The target was a protein-tyrosine-phosphatase from Gammaproteobacteria. The site lay mostly on three of its loops, with contributions from adjoining helices, and offered both hydrophobic and polar groups. The binder was a 121-residue nanobody, numbered here sequentially along its chain, as is the target.

Target sequence: MPSGGHGGRVRNTVSRVFNHILVVCTGNICRSPMAEALLRARLGRRVRQVASAGTGALVGFPADPLAVEVAAEHGLDLSAHRARQVALPLLSSADLILTLDQSHSDWLNRHYPQLRGRVHKLLRWCGNADVQDPYQRPRAAFVQAFTDIEAGVEDWLQRL

Starting nanobody: QVQLQESGGGLVQAGGSLRLSCAASGRGFRISTSGWFRQAPGKEREFVAAIRSVGGLTNYADSVKGRFTISRDNAKNTVYLQMNSLKPEDTAVYYCAAHAELASGEYENYWGQGTQVTVSS

All structures and binding outcomes described here came from computation, not experiment. Each variant carried replacements in the nanobody and was compared with the parent, the best design up to that point.

## Variant 1: position 35

For the Gly35Arg variant, predicted binding to the target deteriorated sharply. Gly35, in CDR1, had only grazed the target's Phe61, and with arginine no reliable complex could be modelled. A long, charged side chain probably had no room beside that aromatic ring.

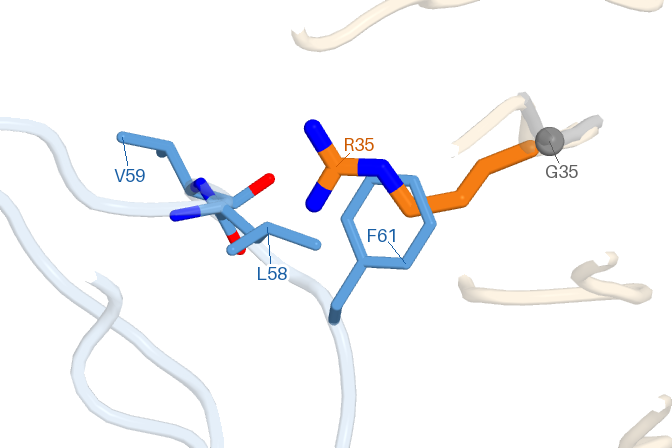
Gly35Arg, laid onto the parent's pose near target Leu58, Val59 and Phe61, with the old side chain gray, the new one orange and target residues blue, as in all close-ups. Only one of the repeated predictions is pictured each time, with dashes for its possible hydrogen bonds; the text follows the consensus of the predictions, so the two can differ.

## Variant 2: positions 33, 34 and 97

Predicted binding, given Thr33Ser/Ser34Gly/Ala97Gly, dropped steeply. In CDR1, Thr33 had rested against target Leu58 and Phe61 and hydrogen-bonded to Tyr135, while Ser34 skimmed Phe61. Ala97 in CDR3 had lain against the same ring. Each replacement trimmed a side chain near Phe61, and the combined loss of packing may explain why no dependable pose emerged.

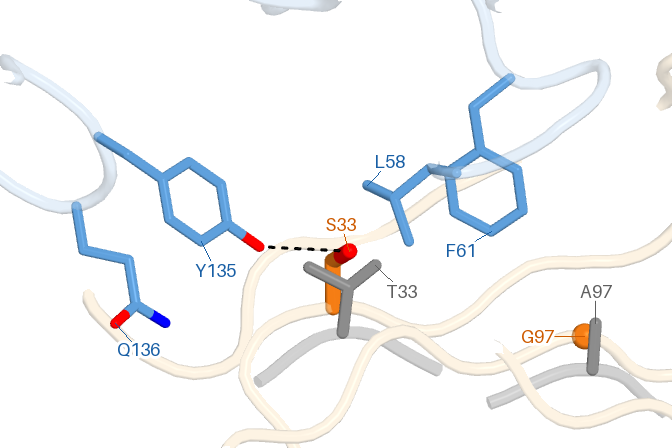
Thr33Ser and Ala97Gly, with target Leu58, Phe61, Tyr135 and Gln136.

## Variant 3: positions 52, 107 and 109

Variant Arg52Ser/Tyr107Phe/Asn109Leu behaved in the model as an improved binder and became the parent. In CDR3, Asn109 had hydrogen-bonded to the backbone of target Ala57, whereas leucine nestled against Leu58, Val59 and Phe61, a hydrophobic patch suited to it. Phe107 kept the tyrosine's contact with target Thr26 but not with Gly56.

In CDR2, Ser52 still touched target Gln136 but gave up the salt bridge to Asp64, and the binder's Ser32 lost its side-chain hydrogen bond and packing with Tyr135. The new hydrophobic contacts plausibly outweighed these losses, although no replacement was tested alone.

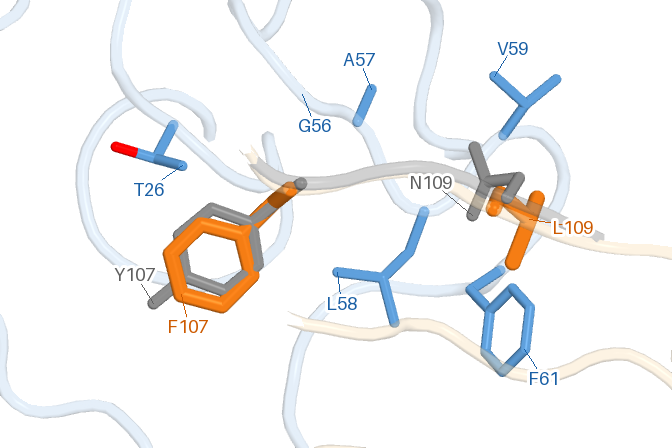
Asn109Leu and Tyr107Phe, with target Thr26, Gly56, Ala57, Leu58, Val59 and Phe61.

## Variant 4: positions 54 and 58

With respect to Val54Tyr/Thr58Val, computed binding suffered. Both positions lay in CDR2. Tyr54 leaned on target Gln136 as valine had, and the binder's residue 58 only brushed target Pro65 before and after. The contacts did not explain the decline.

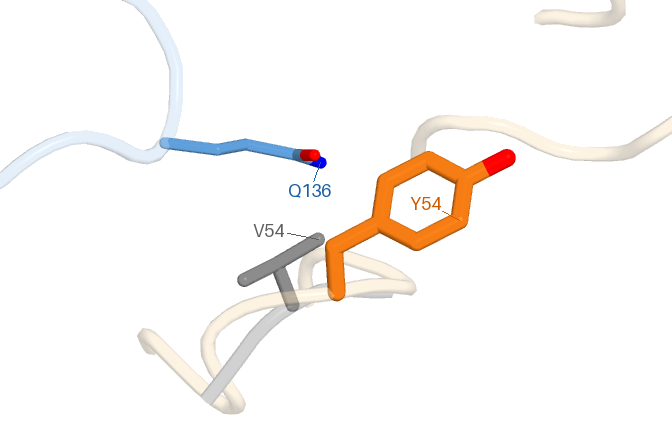
Val54Tyr beside target Gln136.

## Variant 5: positions 54, 59 and 109

According to the structural model, Val54Tyr/Asn59Leu/Leu109Asn greatly decreased binding. In the parent, Val54 had met target Gln136, Asn59 of CDR2 had met Pro65, and Leu109 had covered the hydrophobic patch. The variant had no trustworthy pose. Returning a polar amide to that patch was a plausible cost, but the starting design had docked with Asn109, so the other replacements or the absence of Arg52 probably mattered too.

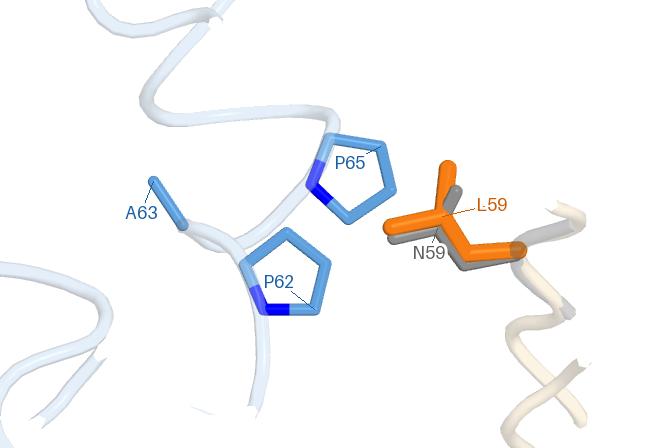
Asn59Leu, laid onto the parent's pose near target Pro62, Ala63 and Pro65.

## Variant 6: position 54

With Val54Ile, the binder was expected to bind about as tightly as before. Isoleucine, like valine, sat against target Gln136, and its extra carbon found no new partner. The parent kept valine.

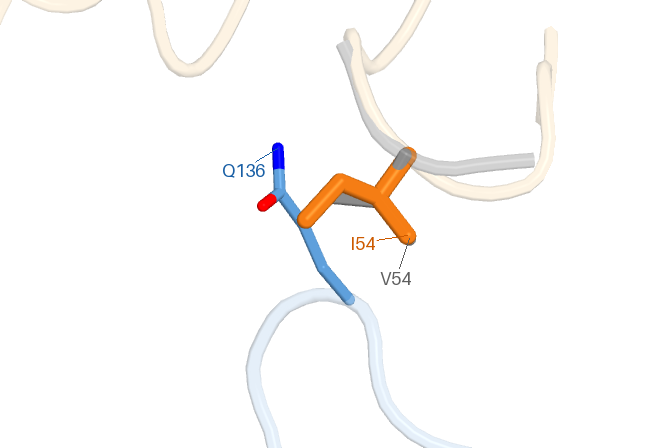
Val54Ile beside target Gln136.

## Variant 7: positions 34, 58 and 109

For the Ser34Asn/Thr58Val/Leu109Arg variant, modelled binding deteriorated severely, and no credible complex formed. The binder's Ser34 and Thr58 had made only glancing contacts, with target Phe61 and Pro65 respectively. Leu109 had been more deeply engaged, so placing a charge against target Leu58, Val59 and Phe61 was the likeliest cause, though not an isolated one.

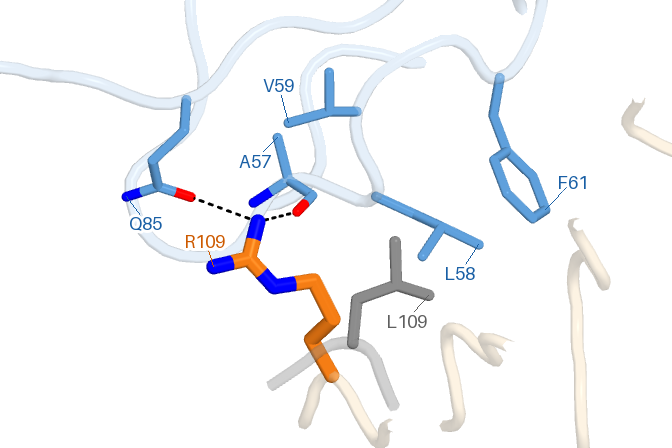
Leu109Arg, with target Ala57, Leu58, Val59, Phe61 and Gln85.

## Variant 8: positions 53, 99 and 107

Given Ser53Gly/His99Arg/Phe107Glu, predicted binding fell far below the parent's. Ser53 in CDR2 had hydrogen-bonded to target Gln136. In CDR3, His99 had bonded to the backbone of target Gly56 and lain against Leu58, while Phe107 met Thr26. Removing a hydroxyl and exchanging two rings for flexible, charged chains may together have left too little to hold the binder, whose placement became uncertain.

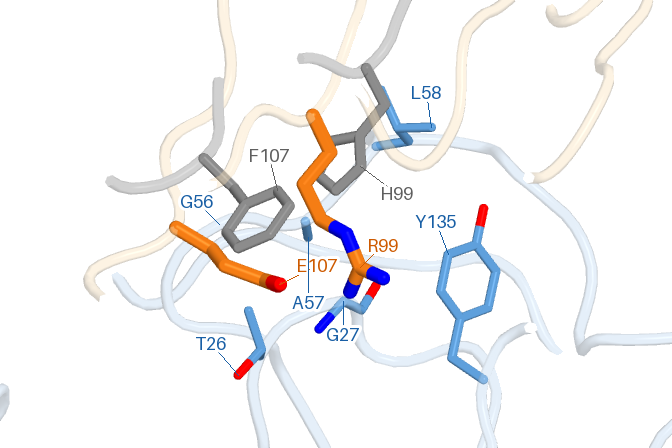
His99Arg and Phe107Glu, with target Thr26, Gly56, Leu58 and Tyr135.

## Variant 9: positions 32, 33 and 109

Variant Ser32Thr/Thr33Ser/Leu109Ile was predicted to be a badly compromised binder. Ser32 in CDR1 had made backbone hydrogen bonds with target Tyr135 and Gln136, Thr33 had engaged Leu58 and Tyr135, and Leu109 had occupied the hydrophobic patch. Conservative as the replacements were, no convincing pose remained. Each added, removed or moved a methyl group, suggesting a close steric fit at one or more of these positions.

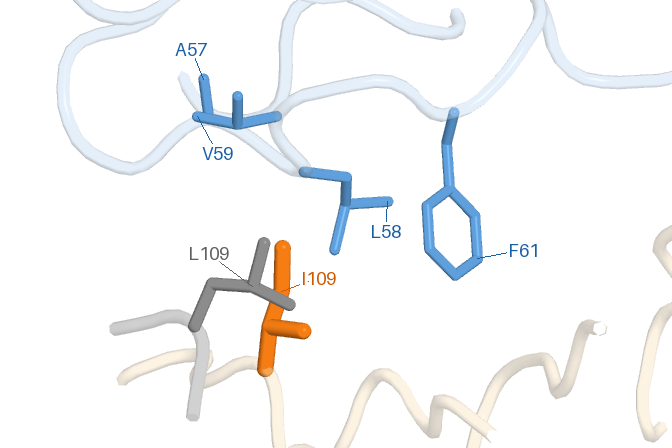
Leu109Ile, with target Ala57, Leu58, Val59 and Phe61.

## Variant 10: position 52

In the case of Ser52Arg, computed binding improved, and the variant became the parent. Arginine restored the salt bridge to target Asp64 while still contacting Gln136. The binder's Ser32 regained its hydrogen bond and packing with Tyr135, and Val54 gained a backbone hydrogen bond to Gln136.

This single reversion suggested that Ser52 had been a liability in variant 3, and that the earlier gain belonged to Tyr107Phe, Asn109Leu or both.

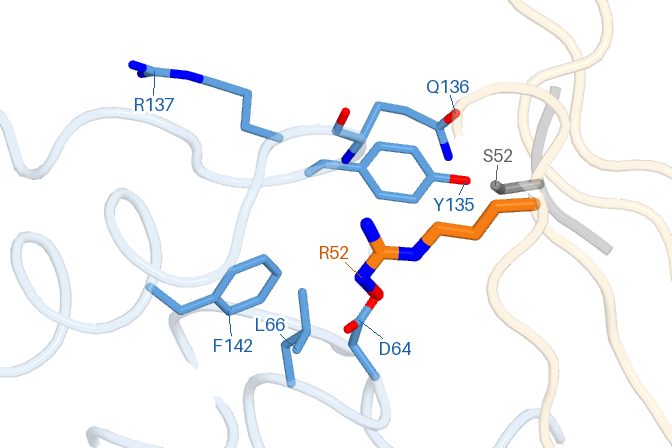
Ser52Arg, with target Asp64, Tyr135, Gln136, Arg137 and Phe142.

## Variant 11: positions 32, 52 and 97

In the structural model, Ser32Leu/Arg52Leu/Ala97Gly decreased binding substantially. Leu32 kept the packing on target Tyr135 and the backbone bond to Gln136, but had no hydroxyl to bond with Tyr135. Leu52 touched Gln136 but could not pair with Asp64, and Gly97 lost hold of Phe61. All three losses could have contributed, with variant 10 lending independent support to the salt bridge's importance.

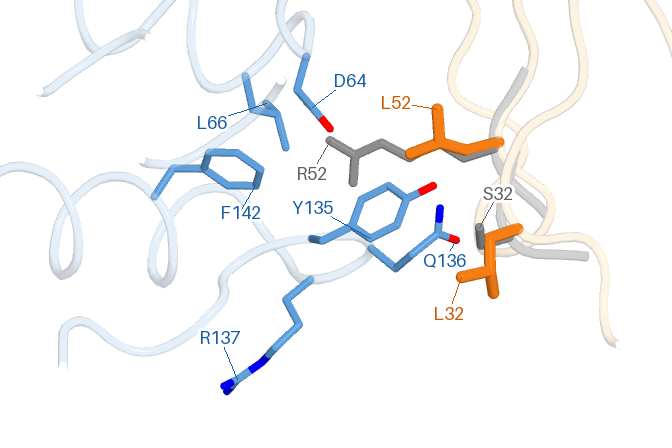
Arg52Leu and Ser32Leu, with target Asp64, Tyr135, Gln136 and Phe142.

## Variant 12: position 109

With Leu109Ile alone, the binder was expected to bind less tightly. Isoleucine reached the same target residues, Leu58, Val59 and Phe61. Elsewhere, the binder's Ser32 gained a backbone hydrogen bond to Tyr135, but Val54 lost its backbone bond to Gln136 and His99 lost a bond to Tyr135. Branching nearer the backbone may have shifted the binder's seating, implying that shape mattered as well as hydrophobicity.

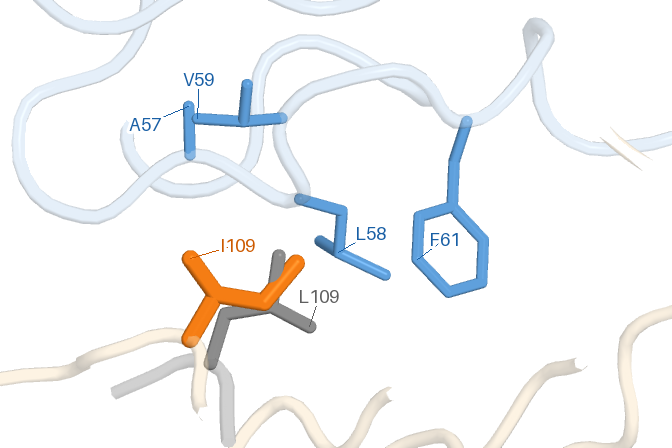
Leu109Ile against target Ala57, Leu58, Val59 and Phe61.

## Variant 13: positions 32 and 101

For the Ser32Gly/Glu101Gln variant, predicted binding improved, making it the new parent. Gly32 surrendered serine's hydrogen bonds and only skirted target Tyr135 and Gln136. The neighbouring Thr33, however, now lay against Tyr135 and bonded to it through the backbone instead of the side chain. The binder's Arg52 reached target Phe142, while framework Phe47 lost contact with Phe61.

Glycine may have let CDR1 settle differently against the target. Residue 101 in CDR3 made no lasting contact in either form, but an effect of removing its charge could not be excluded.

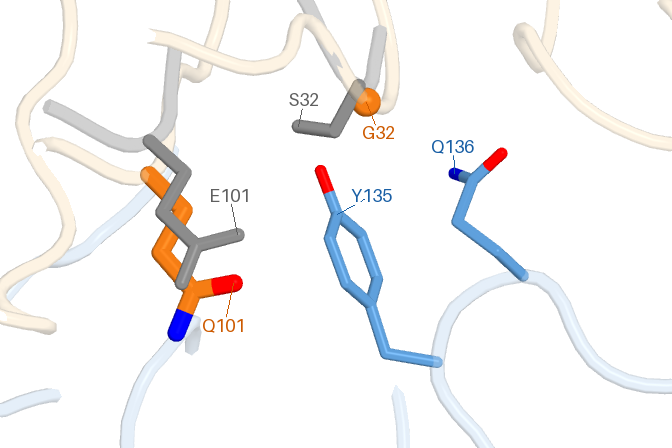
Ser32Gly and Glu101Gln, with target Tyr135 and Gln136.

## Variant 14: positions 52 and 109

Modelled binding, given Arg52Lys/Leu109Phe, dropped markedly. Lysine preserved the salt bridge to target Asp64 but lost arginine's packing on Gln136 and Phe142 and its hydrogen bond to the Arg137 backbone. Phe109 touched the same patch as leucine. The binder's Gly32 and Thr33 gained hydrogen bonds, but Ser53 lost its backbone bond to target Gln136 and Phe107 left Thr26. Charge alone apparently could not reproduce the contacts of a broad guanidinium group, although the bulkier Phe109 may have shared the blame.

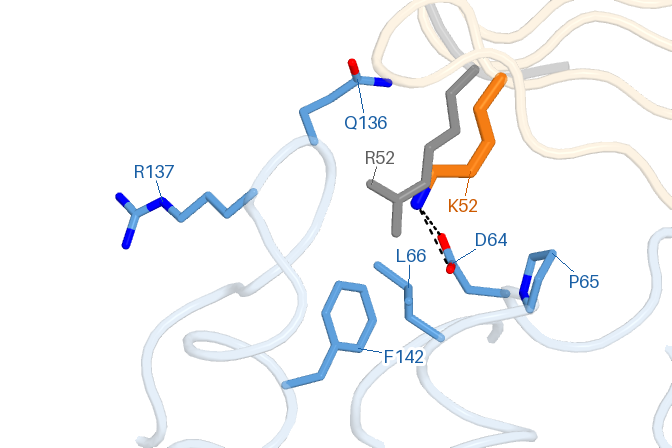
Arg52Lys, with target Asp64, Gln136, Arg137 and Phe142.

## Variant 15: positions 33, 52 and 54

Variant Thr33Tyr/Arg52Thr/Val54Ala behaved in the model as a weaker binder than the parent. Tyr33 lost threonine's bond to target Gln136 but reached further, adding Ile29, Asp64, Pro65 and a hydrogen bond to the Ala63 backbone. Thr52 touched only Pro65, forfeiting the salt bridge and arginine's other contacts, and Ala54 no longer held Gln136. The binder's Ser53 and His99 also lost hydrogen bonds. The wider reach of Tyr33 seemingly did not compensate, though its own effect remained unknown.

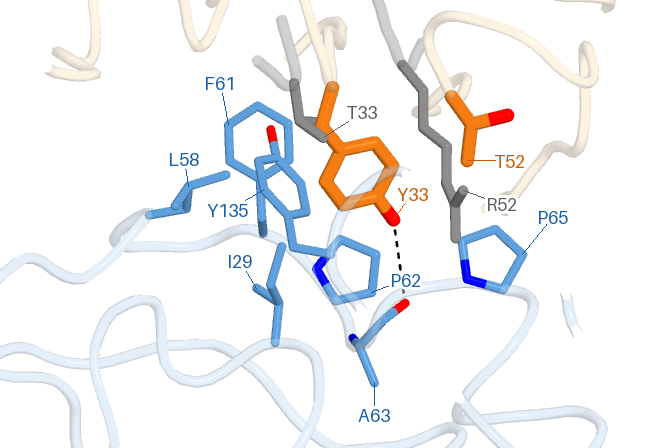
Thr33Tyr and Arg52Thr, with target Ile29, Leu58, Phe61, Ala63, Pro65 and Tyr135.

## What the target wants from a binder

The best design was variant 13, which differed from the start by Ser32Gly/Glu101Gln/Tyr107Phe/Asn109Leu. It was predicted to bind far better than the starting nanobody, with a confidently modelled interface.

Final nanobody: QVQLQESGGGLVQAGGSLRLSCAASGRGFRIGTSGWFRQAPGKEREFVAAIRSVGGLTNYADSVKGRFTISRDNAKNTVYLQMNSLKPEDTAVYYCAAHAQLASGEFELYWGQGTQVTVSS

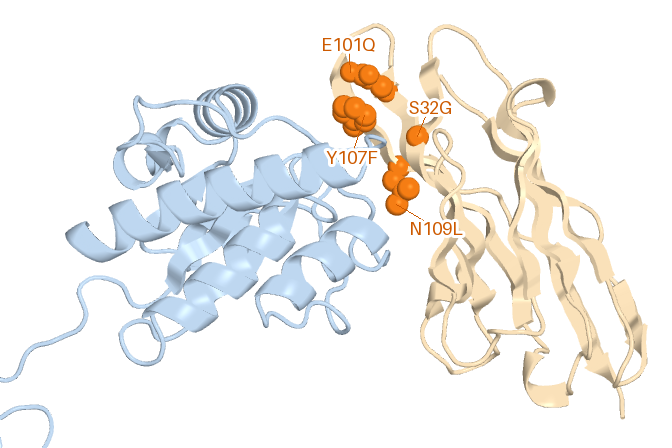
The final complex, with the target pale blue, the binder pale orange and the side chains that differ from the start as orange spheres.

The predictions favored close, uncharged packing around the target's Leu58, Val59 and Phe61. The binder supplied it through Leu109, preferred over isoleucine, together with Thr33, framework Phe37 and the small Ala50 and Ala97. Beside this patch, the rings of His99 and Phe107 met target Tyr135, with His99 also bonding to the Gly56 backbone and Phe107 covering Thr26.

On the polar side, the predictions favored arginine at binder position 52, which paired with target Asp64 while engaging Gln136, Arg137 and Phe142. Ser53 supplied hydrogen bonding to Gln136, and position 54 accepted valine or isoleucine. Glycine at 32 and glutamine at 101 were favored as a pair.

The clearest changes to avoid, by these predictions, were arginine at 35, isoleucine at 109 and loss of Arg52. Trimming Thr33 or Ala97 and placing charges at 99, 107 or 109 also appeared unfavorable, though these were seen only alongside other replacements.